# Interface changes in a minibinder against large ribosomal subunit protein bL28

The target was large ribosomal subunit protein bL28.

Target sequence: MSRVCEITGKSPMTGNNVSHSQRHTKRRFLPNLQEKSMFSETLNRMVSLRLSTNAMRTIDKFGGFDAFMLNVKNRNTETFSTAAKRLRKLVIKKSSEEN

Starting minibinder: MSEATIRAFLREADAAKREVKRVRRAVAGYDDPILKGHIDEQLRFIADYRAGLRRALAGVDQGVPDDVADSLRYDRFNMRMLQAWIVRKGRELQ

The predicted pose of the binder on its target:
């Protein structure tokens, strides 16, 4: 299974070597990845993706999963996982059918 | 994220739970398995969200890490989106 953010393509494992904790050492953290369920009104169901905190903030900035998928520019989707790309295609298709 | 904010979010989640339960009762006599399924999903989501808020509250004196706070705010946003959909669909069905 993918260990990367399905929106940004980033992984805790693909960053720089992360120092193990040392007493009083400021740790550099890669974005935490969490499986997040989001409601898609367009698809009328919950969808789940593994997301970094940055991806969460980006989706929220657009106004939710559907708004994000409909409004993100194509060049910014290069980092999407296969599942995320499939979901985007579905949201776009379904949105055009619901005029 | 302050203790006051976490407690406010807990009160909000409890109110959302009560509202979803009111919708569930109001639509019980209708045959809409999609709406009923989303009601069940929302109740599970609220329970998980509340559990996360309570864990953050238990550690609030030591500070809530930024990534935890961001995750909880994201959960709050998604709770509110499904809540609004449920309330609207319940109203339309009736």
């Amino acid at each position: 299974m993918s260990r990367v953010c399905e929106i940004t393509g980033k992984s805790p494992m693909t960053g720089n070597n992360v120092s193990h904790s040392q007493r009083h050492t400021k740790r550099r953290f890669l974005p935490n990845l969490q499986e997040k369920s989001m409601f898609s009104e367009t698809l009328n169901r919950m969808v789940s993706l593994r997301l970094s905190t940055n991806a969460m903030r980006t989706i929220d900035k657009f106004g939710g999963f559907d708004a994000f998928m409909l409004n993100v520019k194509n060049r910014n989707t290069e980092t999407f996982s296969t599942a995320a790309k499939r979901l985007r295609k579905l949201v776009i298709k379904k949105s055009s059918e619901e005029n | 994220m302050s203790e006051a904010t976490i407690r406010a979010f807990l009160r909000e989640a409890d109110a959302a739970k009560r509202e979803v339960k009111r919708v569930r009762r109001a639509v019980a006599g209708y045959d809409d398995p999609i709406l009923k399924g989303h009601i069940d999903e929302q109740l599970r989501f609220i329970a998980d969200y509340r559990a996360g808020l309570r864990r953050a509250l238990a550690g609030v004196d030591q500070g809530v890490p930024d990534d935890v706070a961001d995750s909880l705010r994201y959960d709050r946003f998604n709770m509110r989106m499904l809540q609004a959909w449920i309330v609207r669909k319940g109203r339309e069905l009736q």

All structures and outcomes described here were predicted computationally, and none was checked by experiment.

## Step 1: F77S+R88Y

On the binder's helix 3, F77 rested against target D60, G63 and G64, while R88 formed a salt bridge with target E41. The F77S+R88Y variant was predicted to bind far worse than the start, which remained the current lead. It could not be placed reliably on the target. Losing the ring, the charge or both may have been responsible.

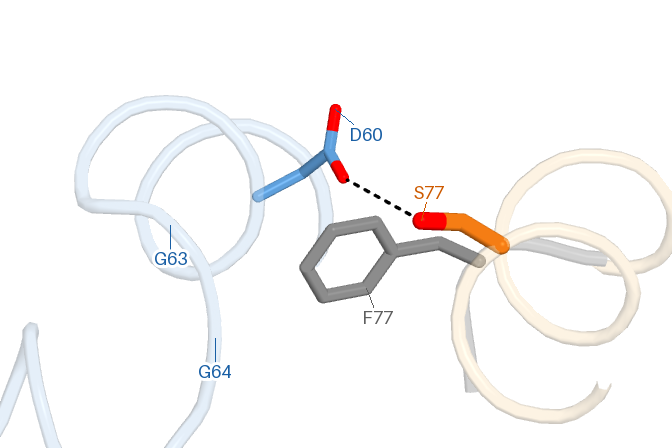
F77S beside target D60, G63 and G64, with the old side chain gray, the new one orange and target residues blue. Each close-up shows one of several predicted models, with close polar atoms joined by dashes; the text counts only contacts that most of the models share.

## Step 2: D67A+D75G

Also on helix 3, D67 hydrogen-bonded to target N32, and D75 paired with target K36. With D67A+D75G swapped in, predicted binding ended up much weaker, and the pair was dropped. No dependable binding arrangement emerged. Glycine removed a charge partner for K36 and may have loosened the helix, but neither change was tested alone.

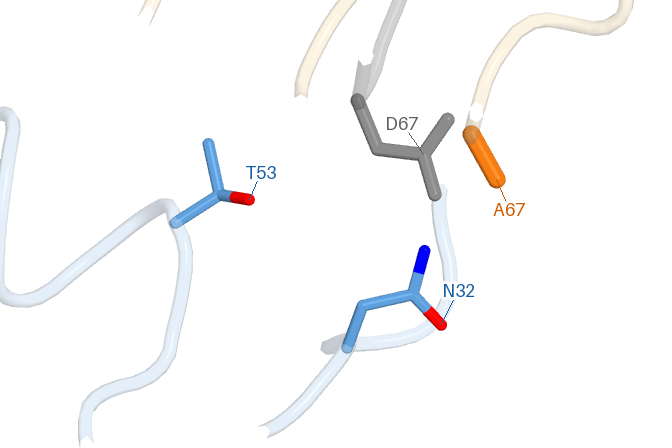
D67A with target N32 and T53.

## Step 3: Y74I

Y74, on helix 3, lay against target K36, M38, L51, M56 and I59. Taken alone, Y74I was expected to bind less tightly than the current lead, so tyrosine stayed. The new contacts were uncertain, but a short, branched isoleucine probably could not cover this mostly nonpolar patch as a ring did.

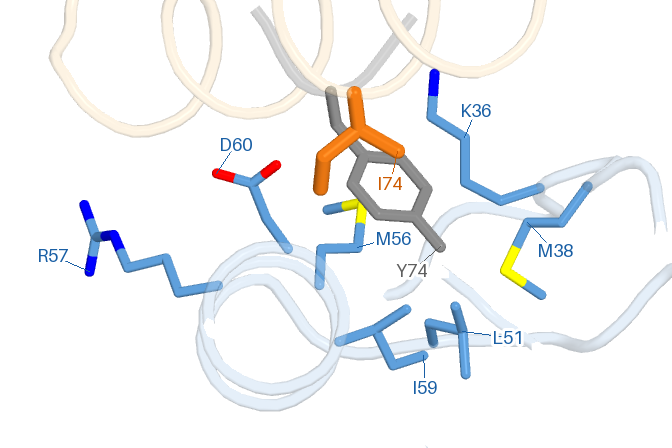
Y74I among target K36, M38, L51, M56, R57, I59 and D60.

## Step 4: I34Q

I34, on helix 2, only grazed target N44. Applied to this binder, I34Q was predicted to benefit binding, and the variant became the current lead. The glutamine settled against N44 and hydrogen-bonded to it, suggesting that an amide suited this polar neighbor better than a hydrocarbon did.

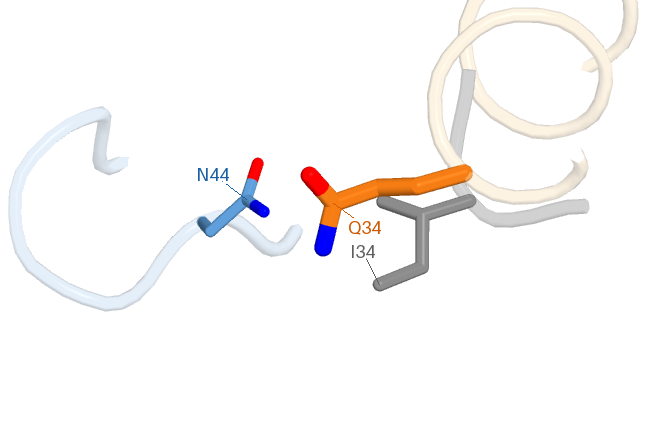
I34Q next to target N44.

## Step 5: Y74F

In the current lead, Y74 touched target K36, M38, L51, M56, I59 and D60. The predicted effect of Y74F was much stronger binding, and it was carried forward with I34Q. Phenylalanine kept the same neighbors, and binder D70 gained packing against target R57. The contacts hardly explained so large a gain, though removing the hydroxyl may have avoided the cost of burying a polar group.

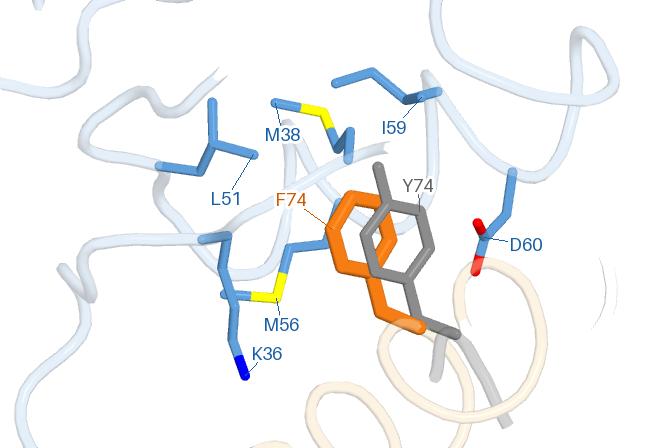
Y74F among target K36, M38, L51, M56, I59 and D60.

## Step 6: D75E

Binder D75 formed a salt bridge with target K36. The D75E variant bound worse in the prediction and was set aside. The bridge survived, and binder N78 gained a hydrogen bond to the backbone of target F39, so the contacts did not explain the decline. The longer, more flexible glutamate may have been costlier to hold in place.

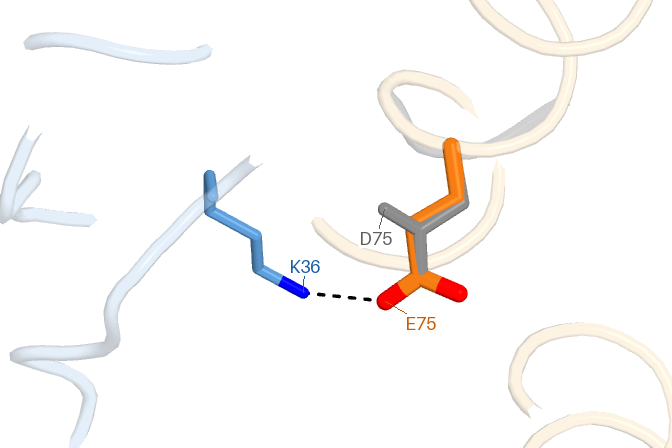
D75E with target K36.

## Step 7: D67T

By now binder D67 only brushed target N32 and T53. Swapping in D67T left modelled binding about level with the current lead, which was retained. Threonine made only glancing contact with T53, suggesting that this position contributed little.

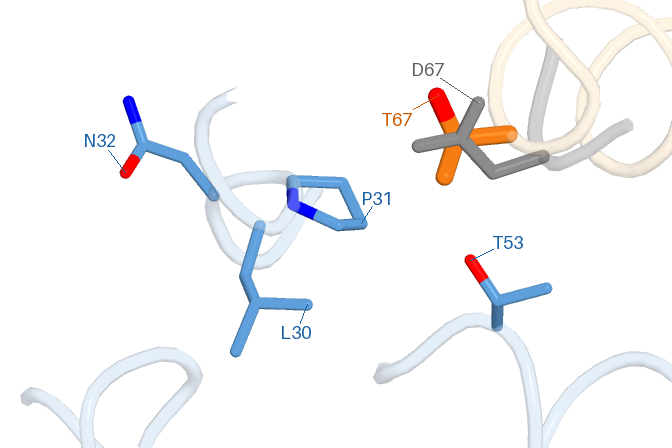
D67T near target L30, P31, N32 and T53.

## Step 8: F74N

Binder F74 covered target K36, M38, L51, M56, I59 and D60. On its own, F74N was predicted to loosen binding, and phenylalanine stayed. Asparagine still touched K36 and M56 and hydrogen-bonded to D60, but lost M38, L51 and I59, while binder F45 lost target M46. New hydrogen bonds from binder S71 and N78 apparently could not replace that nonpolar packing.

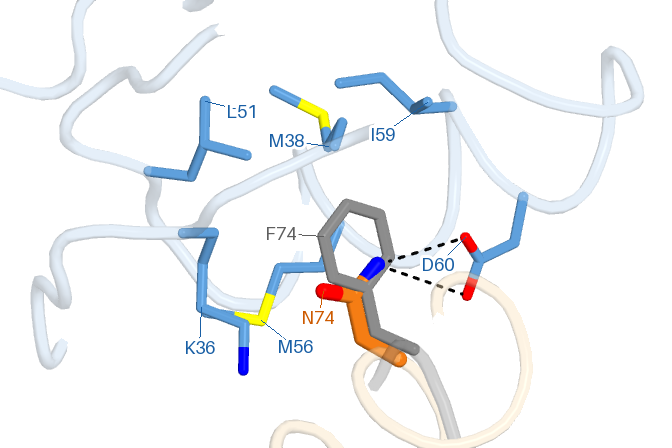
F74N among target K36, M38, L51, M56, I59 and D60.

## Step 9: Q34I+N78A

Binder Q34 hydrogen-bonded to target N44, and N78, on helix 3, leaned on target M38. In this binder, Q34I+N78A was predicted to harm binding and was not kept. Isoleucine scarcely reached N44, alanine only skimmed target S37, and binder F45 lost target M46. Undoing step 4 plausibly contributed, leaving the cost of N78A unknown.

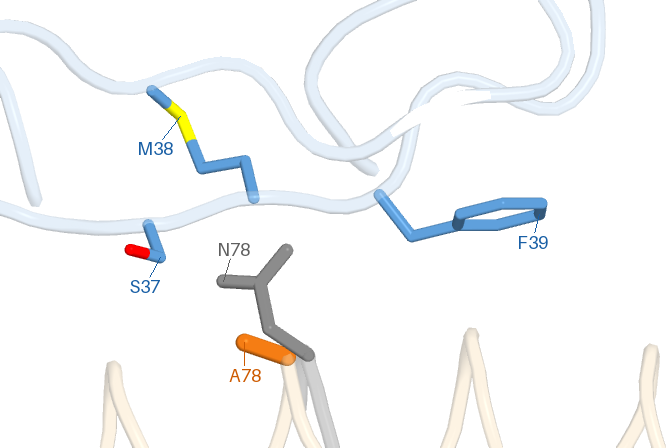
N78A beside target S37, M38 and F39.

## Step 10: H38W

H38, on helix 2, touched target F39 and hydrogen-bonded to the backbone and side chain of target N44. The expected effect of H38W was far weaker binding, so histidine remained. Tryptophan lay against target R45 and M46 instead, and binder Q34 also lost its hold on N44. The bulkier ring probably could not fit within this hydrogen-bonding network.

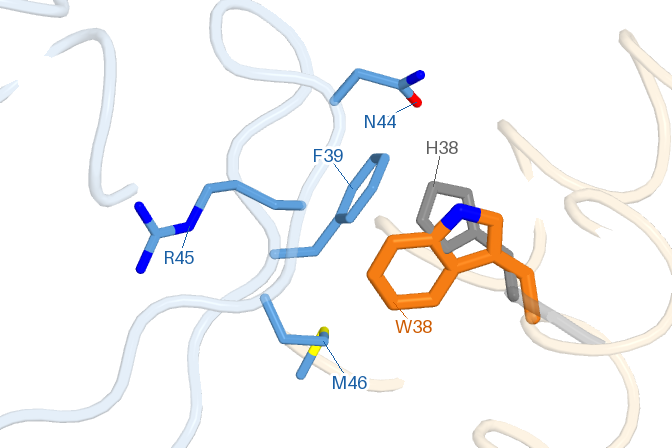
H38W with target F39, N44, R45 and M46.

## Step 11: E41D

The binder's E41, on helix 2, made marginal contact with target M46. The E41D variant was computed to bind about as well as the current lead and was not adopted. Aspartate sat more closely against M46 while binder F45 lost that contact, possibly an even trade.

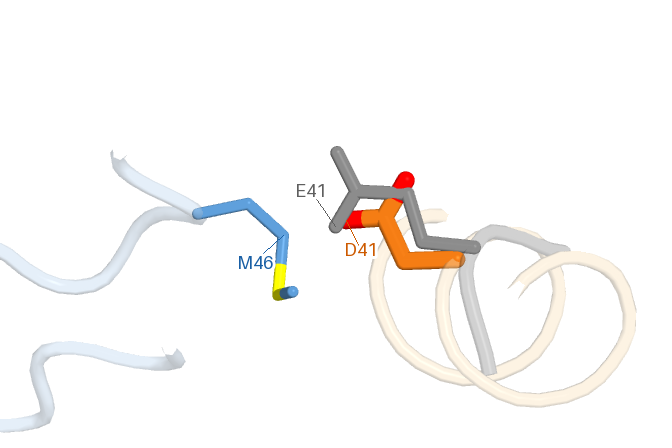
Binder change E41D next to target M46.

## Step 12: D67Q

Binder D67 lay just within reach of target N32 and T53. With D67Q swapped in, predicted binding ended up much the same, and aspartate stayed. Glutamine hydrogen-bonded to N32, but a bond at the interface's edge may have offered little over bonding to water.

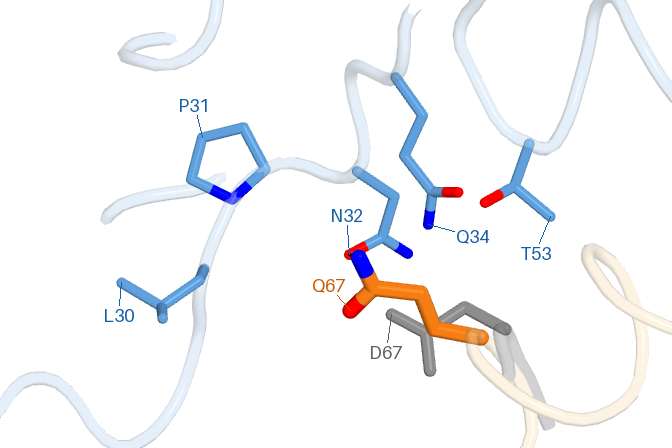
D67Q near target L30, P31, N32, Q34 and T53.

## Step 13: H38N+D70T

Binder H38 engaged target F39 and N44, while D70, on helix 3, touched target T53 and formed a salt bridge with target R57. Taken together, H38N+D70T was predicted to tighten binding, and both changes joined the current lead.

N38 kept the hydrogen bond to N44's backbone, and binder Q34 switched from N44's side chain to its backbone. T70 stayed against T53 as binder D66 took over the bridge to R57. Binder S71 gained contact with target M56, while binder W85 lost packing against target E41. Small polar residues may have let the helices seat better, but neither change could be credited separately.

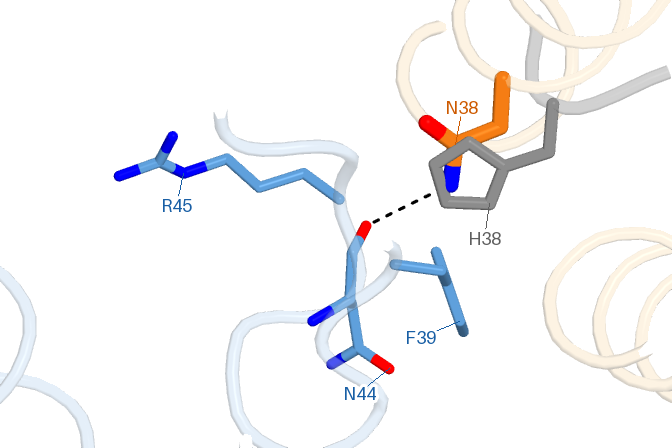
H38N with target F39, N44 and R45.

## Step 14: E41I+L82W

Binder E41 now rested on target M46, and L82, on helix 3, touched target F39 and M46. Applied here, E41I+L82W was predicted to be highly detrimental and was discarded. Isoleucine hardly met M46, tryptophan kept only F39, and binder Q34 and D67 lost their respective links to target N44 and T53. Tryptophan may have wedged the surfaces apart, although E41I could also have contributed.

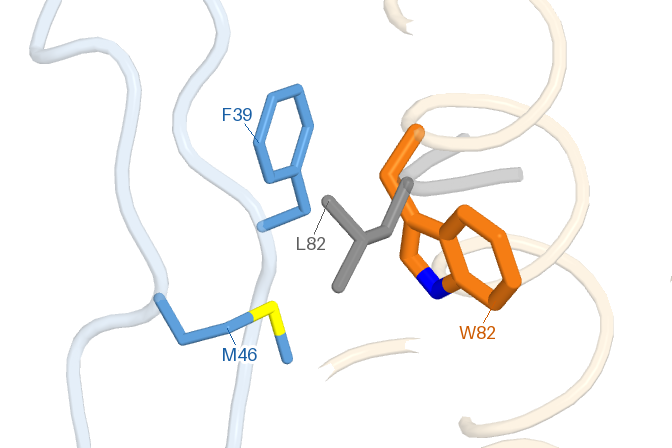
L82W beside target F39 and M46.

## Step 15: T70H

Binder T70 sat against target T53. The computed effect of T70H was neither stronger nor weaker binding, so threonine remained. Histidine contacted target R57 and hydrogen-bonded to target D60, but binder D66 lost its bridge to R57 and binder D67 left T53. The gains and losses seemingly balanced.

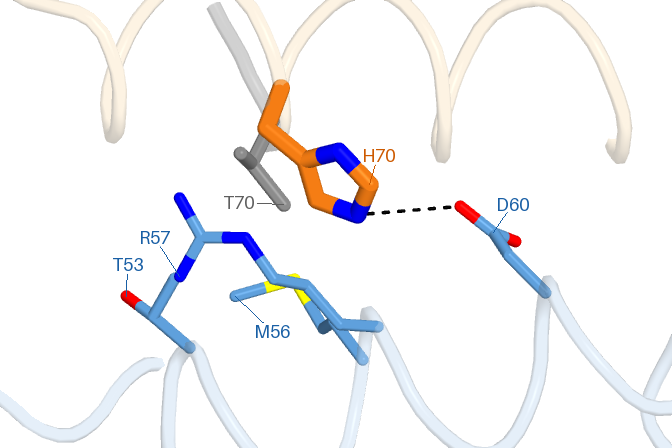
T70H among target T53, M56, R57 and D60.

## Step 16: F45N

F45, on helix 2, lay across target S37 and M46. The F45N variant was predicted to bind about equally well, leaving the current lead unchanged. Asparagine only grazed M46, which suggested that this ring's packing had added little.

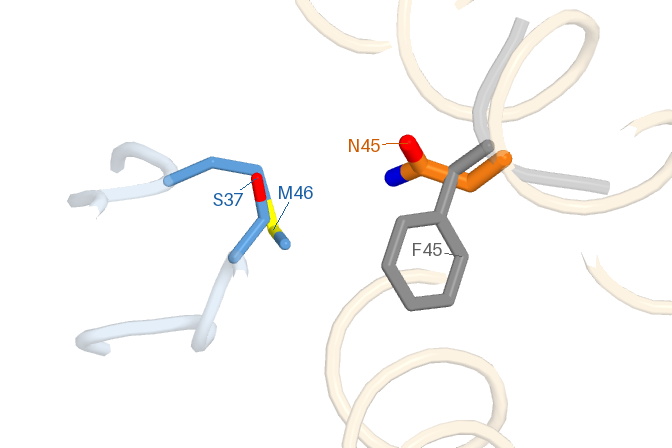
F45N beside target S37 and M46.

## The resulting design

The best design was I34Q+H38N+D70T+Y74F, predicted to bind far better than the start through a confidently modelled interface.

Final sequence: MSEATIRAFLREADAAKREVKRVRRAVAGYDDPQLKGNIDEQLRFIADYRAGLRRALAGVDQGVPDDVATSLRFDRFNMRMLQAWIVRKGRELQ

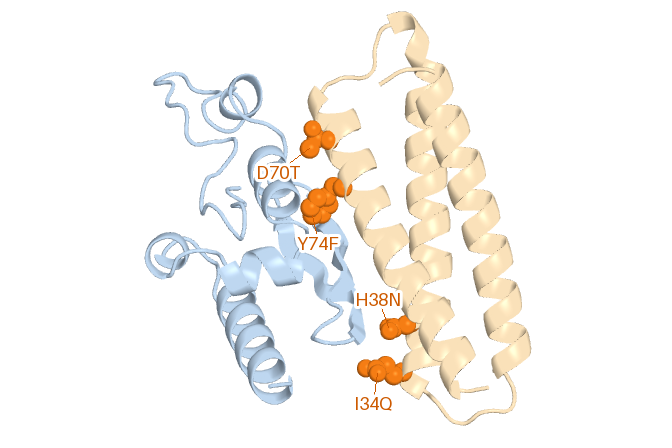
The final complex, with the target pale blue, the binder pale orange and side chains that differ from the start as orange spheres.

## What the predictions favored

The clearest preference was for phenylalanine at binder position 74, against target M38, L51, M56 and I59. Tyrosine, isoleucine and asparagine all fared worse. Beside it, aspartate at 75 suited target K36 better than glutamate did. Facing target N44, the predictions favored hydrogen-bonding side chains: glutamine at 34 and a compact residue at 38, where asparagine did best in combination with T70.

Binder F77, N78, L82 and R88 appeared worth preserving, although each was replaced only in a paired change. Binder positions 45 and 67 tolerated the single changes tried, as did 41 with aspartate and 70 with histidine. The predictions argued against tryptophan at 38, less certainly against tryptophan at 82 or glycine at 75, and against trading the nonpolar packing at 74 for extra hydrogen bonds.